# Nanobody replacements at a helical surface of PapB

The target is PapB, a regulatory protein of the pap pilus operon in Enterobacteriaceae.

Target sequence: MDGVVSDYNFFLEKSHCSRIRRGVIKPGILTDEQYELLIELSPVYSSKIIYAMRDYLVAGHPRKTVCERHNVSNGYLSTSLKKLYYTNSVVIRLMQIYKSNHQ

Starting nanobody: QVQLVESGGGLVQAGGSLKVSCAASGRTYPPLVDAWFRQAPGKEREFVSGISFSDRTEYADSVKGRFTISRDNTKNTVSLQMDSLKPEDTAVYYCAASERYISDLTNLAAYDYWGQGTQVTVSS

Computed backbone of the complex, before any changes:
Amino acid sequence: MDGVVSDYNFFLEKSHCSRIRRGVIKPGILTDEQYELLIELSPVYSSKIIYAMRDYLVAGHPRKTVCERHNVSNGYLSTSLKKLYYTNSVVIRLMQIYKSNHQ
Amino acid sequence: QVQLVESGGGLVQAGGSLKVSCAASGRTYPPLVDAWFRQAPGKEREFVSGISFSDRTEYADSVKGRFTISRDNTKNTVSLQMDSLKPEDTAVYYCAASERYISDLTNLAAYDYWGQGTQVTVSS
């Protein structure tokens, strides 16, 4: 699996976990416009979790507060965030491709 | 069961103002989108205004600058303030909501819940 040192230096670039990490969003920095677009790209979420993730990613509320307010488990929040981070990682890749094509 | 009930319709002279409201009952979580549509006699139901879970708003061109949509999730209401009314605004006004995200707020077919409508009549 790790047969190449350059692959090791980019540890996890090829794994699903590595792709999720590349799309991770620091809590509180996402704008509502960015958040709505990410939801549009993967519209599989319930309204409960959409409001919960908004409190975390846009408003920057702590995980514990978000889970209690919306009556969601920490596991459900984490799983839902990982799906969003994967979507965001694909957006980042696509943006780089579009930037190259506009030159 | 989610039920939507419009109120605040009536007769108003051209240039006047009116506020219509939509009260929801029977839901445990706020919807992701709310909208107002209207239907005049002999015409198809048309989009008036919509608002998303993040308070992004859209308006039909014919009402921009005259109408303002708002919502209050703590009271389960969505409202449409209608100013500078014209006879052409005469219609039955319907509120609509969806618990799924709708990116095209004008898409009538995407809404899950509808009210029975309230009549707005603008006389010259």

The site is mostly helical. Acidic D32, E36 and E40 lie alongside Y35, I39, I50 and Y51, with S47, K48, R54, H70 and the loop residue Y45 nearby. Numbering runs sequentially along each chain, without an antibody scheme.

All structures and binding effects here are computed, not measured. Each variant is compared with its parent, the best design up to that point.

## Y29R + S54R

Predicted binding is much weaker with Y29R + S54R. In the parent, CDR1 residue Y29 rests against target K48 and Y51 and hydrogen-bonds to H70, while CDR2 residue S54 meets target D32 and E36. The variant has no reliable pose, so neither arginine can be singled out.

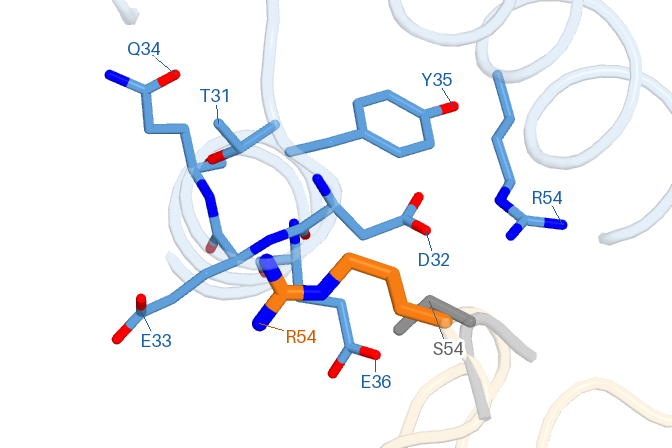
S54R, with the variant laid onto the parent's pose near target D32, E36 and R54; the old side chain is gray, the new one orange and target residues blue. Throughout, dashed lines are the polar contacts of just the one model drawn; a bond that most other predictions lack is treated as absent in the text.

## P30W

P30W raises predicted affinity and becomes the parent. Like the proline, the tryptophan lies against target Y51, but its backbone adds a hydrogen bond to target S47. Framework N73 also gains one to Y51. The larger ring and freer backbone may seat CDR1 better.

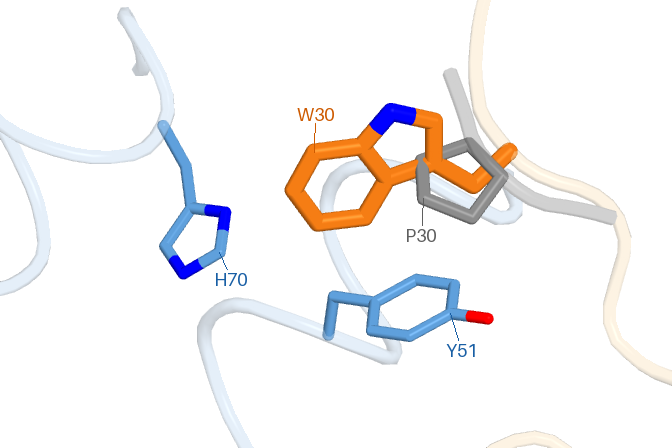
P30W beside target Y51 and H70.

## S54W

With S54W, predicted affinity falls sharply. The serine touches target D32 and hydrogen-bonds to E36, whereas the tryptophan variant cannot be placed with confidence. An indole is probably too bulky for this polar spot.

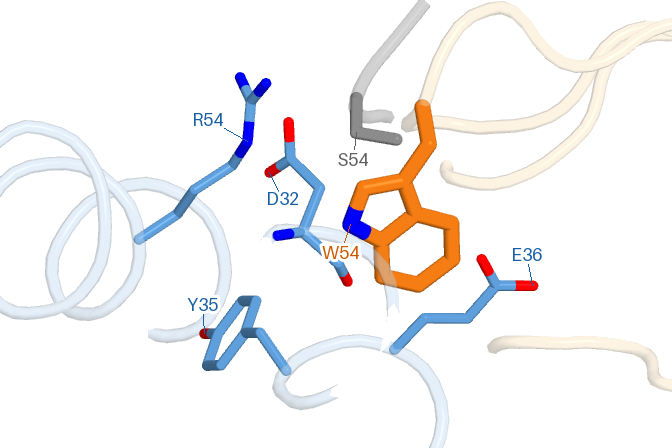
S54W near target D32, Y35, E36 and R54.

## W30V

W30V makes predicted binding much weaker. Valine still touches target Y51, but the backbone bond to S47 disappears, as does the bond from binder N73 to Y51. A small, branched side chain apparently cannot hold the loop as tryptophan does.

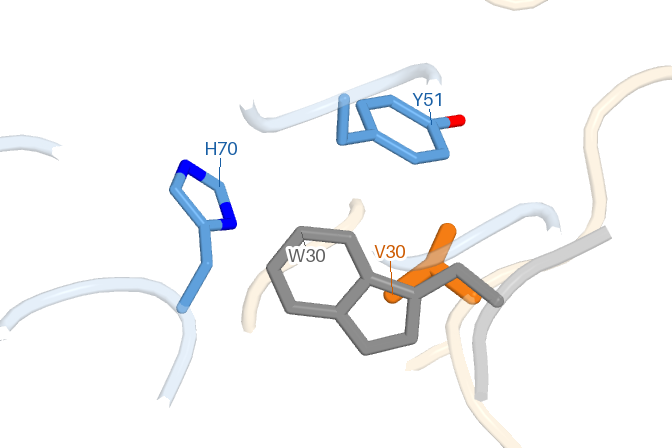
W30V beside target Y51 and H70.

## Y29M

Predicted affinity falls with Y29M. Methionine finds no lasting contact in place of the tyrosine's with target K48, Y51 and H70, and binder N73 loses its bond to Y51. Hydrophobicity alone seems insufficient here.

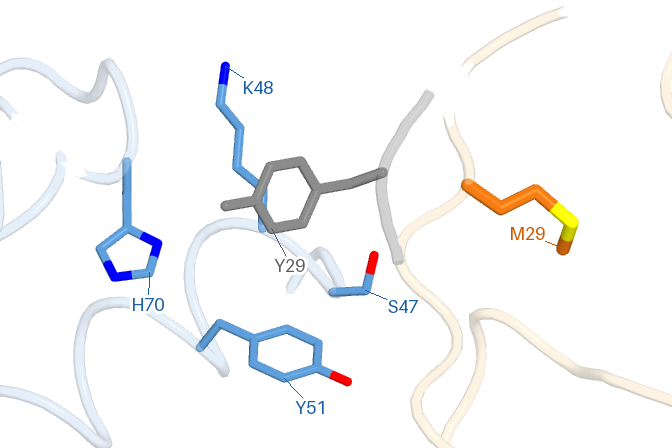
Y29M near target S47, K48, Y51 and H70.

## Y29G

Y29G brings a large drop in predicted affinity. Glycine only grazes target S47, leaving the tyrosine's contacts unfilled. Binder S52 also loses its bond to E36, S54 its contact with D32, and N73 its bond to Y51. The tyrosine may therefore help position the nanobody beyond CDR1.

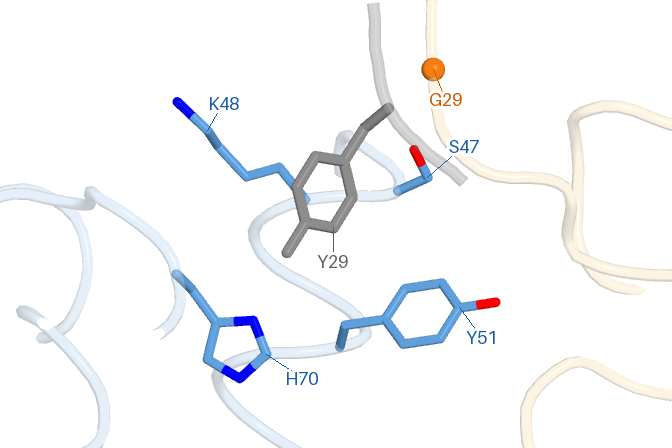
Y29G near target S47, K48, Y51 and H70.

## Y101D

Predicted binding is far weaker for Y101D. The parent's CDR3 tyrosine lies across target E36 and E40 and hydrogen-bonds to E36. No dependable pose emerges with aspartate, which plausibly suffers from both the missing ring and repulsion by these glutamates.

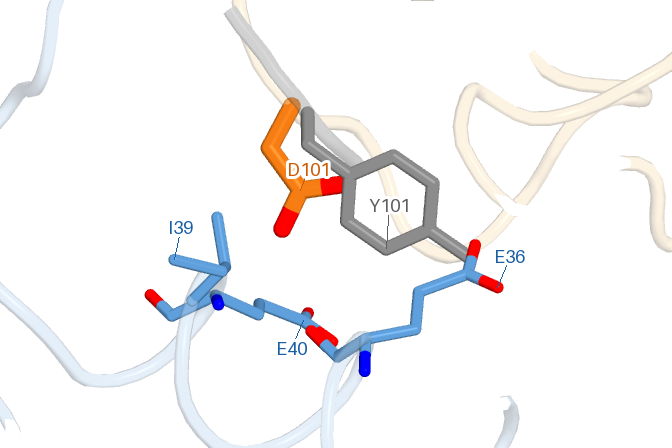
Y101D near target E36, I39 and E40.

## S54T + I102F

S54T + I102F strengthens predicted binding, and both replacements are carried forward. Threonine keeps the serine's hydrogen bond to target E36 and contact with D32, while fitting against E36 and target R54. Binder position 102 only brushes E40 with either side chain, and N73 loses its bond to Y51. The contacts point toward threonine's extra methyl group, but neither replacement is tested alone.

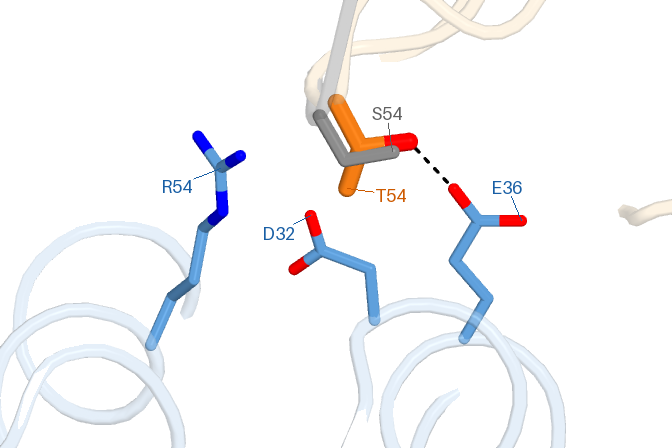
S54T among target D32, E36 and R54.

## Y101E

Y101E lowers predicted affinity. Glutamate still touches target E36, but puts a negative charge where the tyrosine offers a hydrogen bond, and gives up I39 and E40. Binder N73 regains its bond to Y51, evidently too little to compensate.

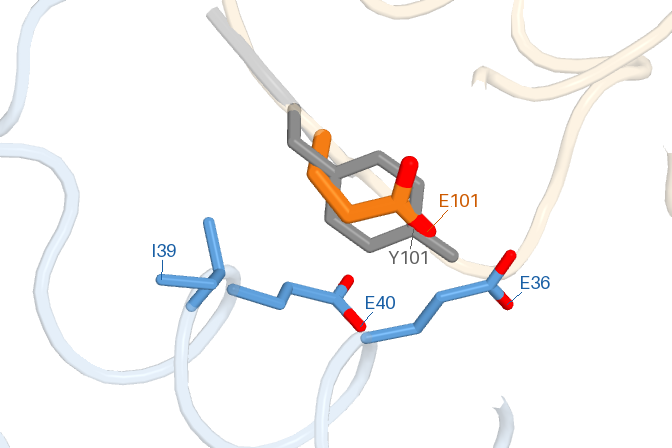
Y101E near target E36, I39 and E40.

## Y29I + L32F

Predicted affinity falls steeply with Y29I + L32F. Isoleucine retains none of the tyrosine's contacts. At binder position 32, phenylalanine keeps the leucine's contacts with target S47 and I50 but not Y51. Binder W30 loses its bond to S47, F53 leaves target R54, and Y101 leaves I39. Removing Y29 is costly by itself, so the phenylalanine's share is unclear.

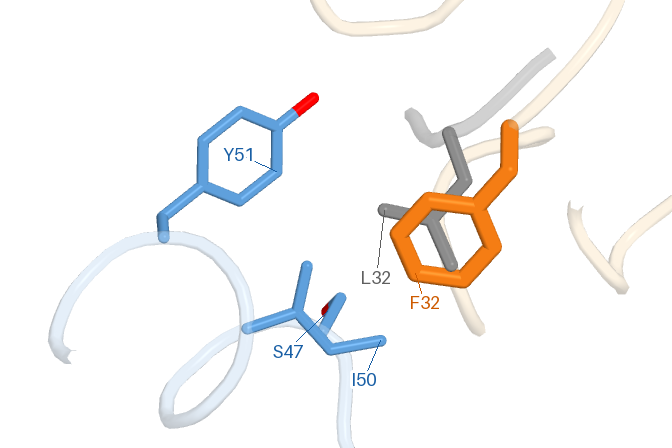
L32F beside target S47, I50 and Y51.

## T54K

For T54K, predicted binding is much weaker. Lysine touches target D32 but loses the threonine's contacts with E36 and target R54. Binder S52 loses its E36 bond too, although R100 gains contact with target Y45. Despite the acids nearby, a short hydroxyl side chain seems to fit better than a long cation.

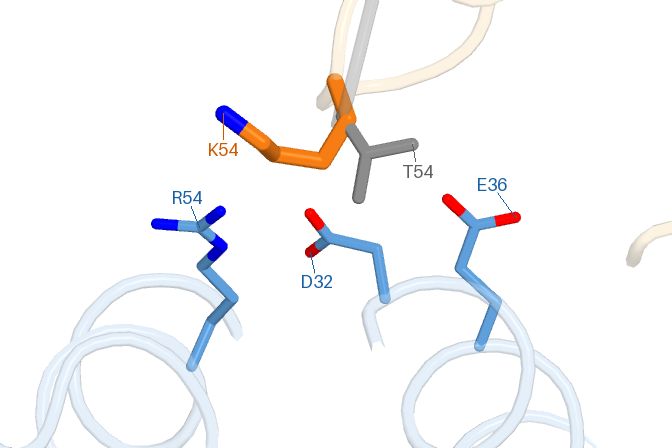
T54K near target D32, E36 and R54.

## F53Y + R56K

F53Y + R56K causes a large fall in predicted affinity. Tyrosine keeps the phenylalanine's contacts with target Y35, E36, I50, Y51 and R54 and adds I39, while lysine preserves the arginine's salt bridge to E36. Only binder S52's bond to E36 is lost, so the contacts do little to explain the size of the fall.

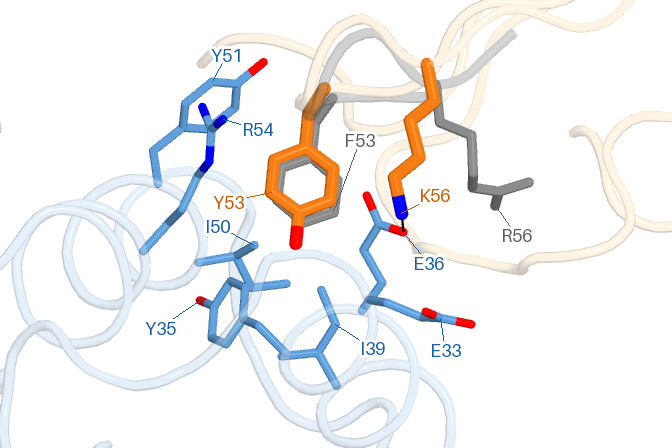
F53Y + R56K near target Y35, E36, I39, I50, Y51 and R54.

## Y101I

Y101I weakens predicted binding. Isoleucine keeps contact with target E36 and I39 and reaches I50, but loses the E36 hydrogen bond and leaves E40, which binder F102 now meets. A branched side chain may cover this surface less well than a flat ring.

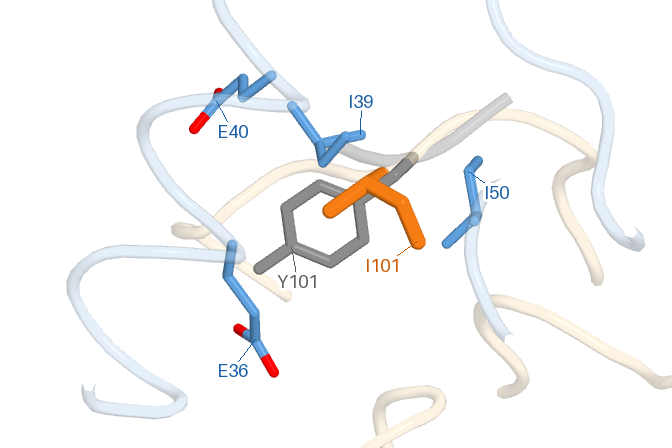
Y101I near target E36, I39, E40 and I50.

## P31F + T54S

Predicted affinity is lower with P31F + T54S. Binder position 31 keeps its backbone bond to target Y51. Serine still hydrogen-bonds to E36 but lacks threonine's snug fit against E36 and target R54, while binder E99 gains a backbone bond to S47. This is consistent with a useful methyl group, though losing the proline may also matter.

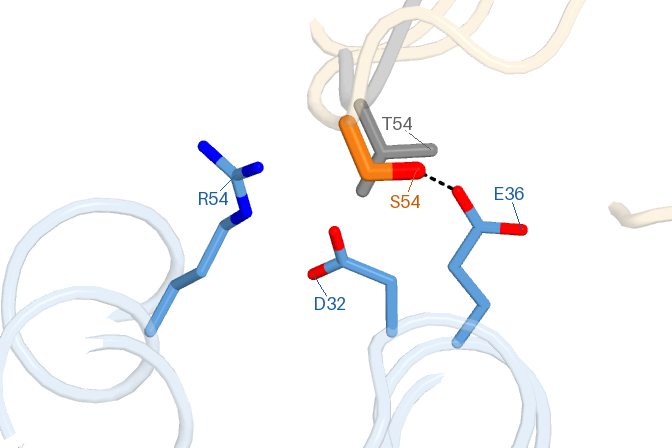
T54S among target D32, E36 and R54.

## L32D + F53I

L32D + F53I leaves predicted binding far weaker. In the parent, binder L32 and F53 both cover target I50 and Y51. The variant has no trustworthy pose. Adding a charge and removing a ring could each disrupt this hydrophobic patch.

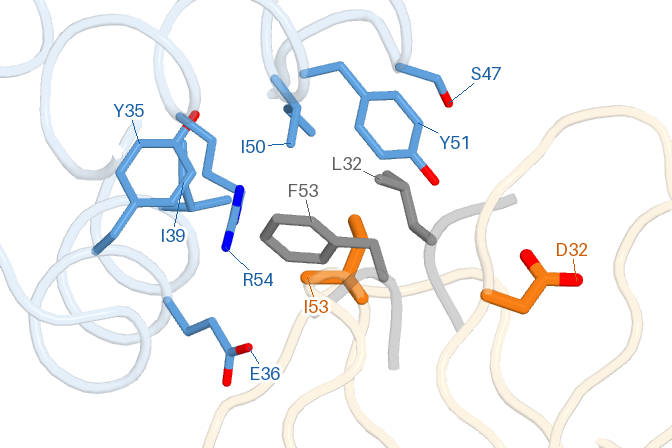
L32D + F53I near target Y35, S47, I50 and Y51.

## Y101F + F102R

Predicted affinity rises with Y101F + F102R, which becomes the parent. Phenylalanine covers target E36, I39 and E40 as tyrosine does, without the hydrogen bond. Arginine, like the residue it replaces, only skims E40. Binder R100 gains contact with target Y45, and L32 loses Y51. The added positive charge may suit the acidic surface, but the two effects cannot be separated.

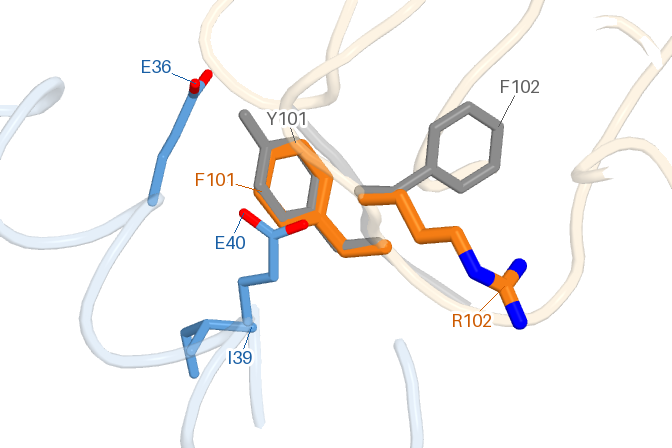
Y101F + F102R beside target E36, I39 and E40.

## L32N + F101Y

With L32N + F101Y, predicted binding is much weaker. The parent's leucine sits against target S47 and I50 and its phenylalanine against E36, I39 and E40, but the variant's placement is uncertain. Since earlier parents accommodate Y101, the polar asparagine is the likelier cause.

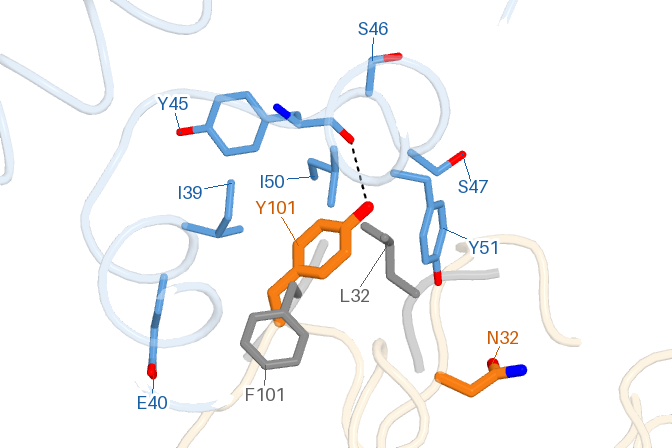
L32N + F101Y near target I39, E40, S47 and I50.

## F53L + E99H

F53L + E99H sharply lowers predicted affinity. Leucine keeps target Y35 and Y51 but loses the phenylalanine's reach to E36, I50 and target R54. Histidine hydrogen-bonds to target S47, whereas the glutamate merely skirts Y45. Binder L32 and R71 gain contacts with Y51, and R100 leaves Y45. The missing ring is a plausible, though not isolated, cause.

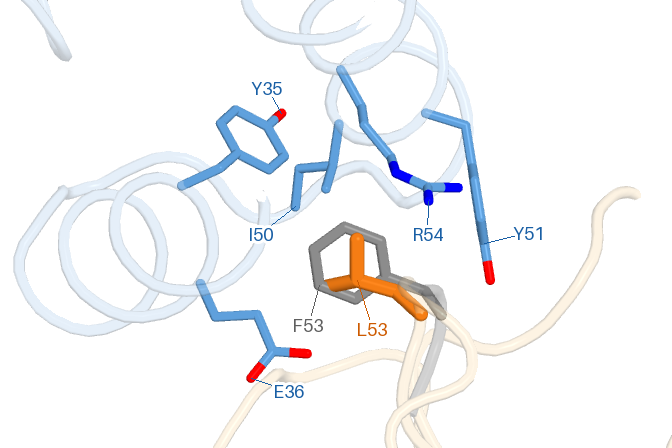
F53L among target Y35, E36, I50, Y51 and R54.

## Y29F + P31G

Predicted affinity drops greatly with Y29F + P31G. Phenylalanine loses the tyrosine's bond to target H70 and contacts with K48 and Y51, scarcely reaching S47. Glycine keeps the backbone bond to Y51. Binder W30 leaves S47 and Y51 and L32 leaves S47, while F53 and T54 gain contacts. CDR1 appears to shift, through the missing hydroxyl, a more flexible backbone, or both.

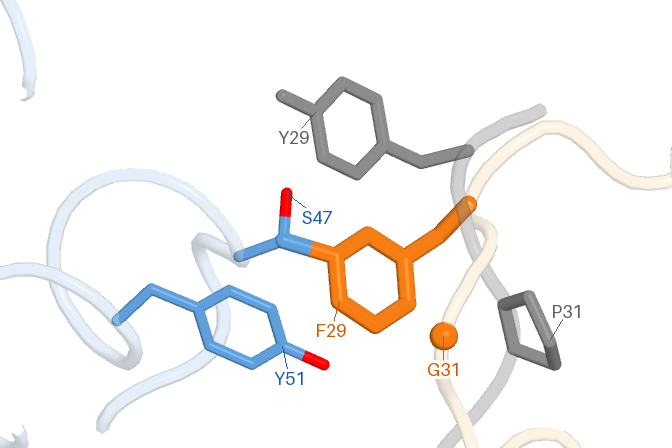
Y29F + P31G near target S47 and Y51, with the parent laid onto the variant's pose.

## The resulting design

The best design overall is the Y101F + F102R variant, which differs from the start by P30W + S54T + Y101F + I102R. Its predicted binding is much stronger than the start's, and its interface is modelled with confidence.

Final nanobody: QVQLVESGGGLVQAGGSLKVSCAASGRTYWPLVDAWFRQAPGKEREFVSGISFTDRTEYADSVKGRFTISRDNTKNTVSLQMDSLKPEDTAVYYCAASERFRSDLTNLAAYDYWGQGTQVTVSS

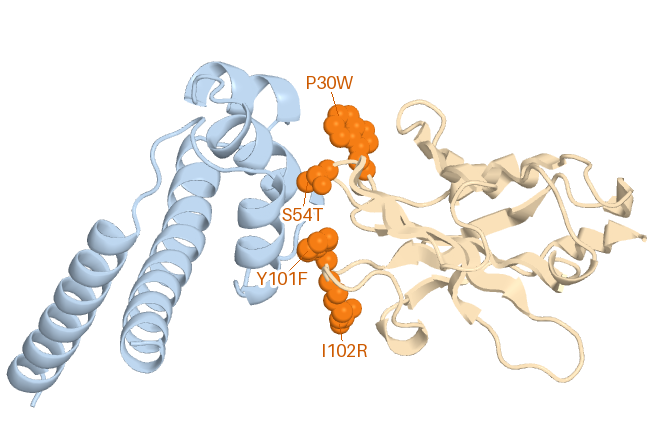
The final complex, with the target pale blue, the binder pale orange and side chains that differ from the start as orange spheres.

## What PapB wants from a binder

In CDR1, the predictions favor tyrosine at 29, reaching target H70, and tryptophan at 30, against target Y51. P31 and hydrophobic L32 are best kept, although their replacements are only tested in pairs.

In CDR2, the favored arrangement has F53 spanning target Y35, I50 and Y51, with S52, T54 and R56 engaging target E36. Position 54 prefers a small hydroxyl side chain.

In CDR3, the predictions favor an aromatic ring at 101 over target E36, I39 and E40, and its hydroxyl appears dispensable. S103 hydrogen-bonds to E40, R100 meets Y45, and arginine is accommodated at the peripheral position 102.

The predictions argue against acids at binder position 101, long or bulky side chains at 54, valine at 30 and any loss of Y29. With less certainty, they also disfavor polar residues at 32 and aliphatic ones at 53.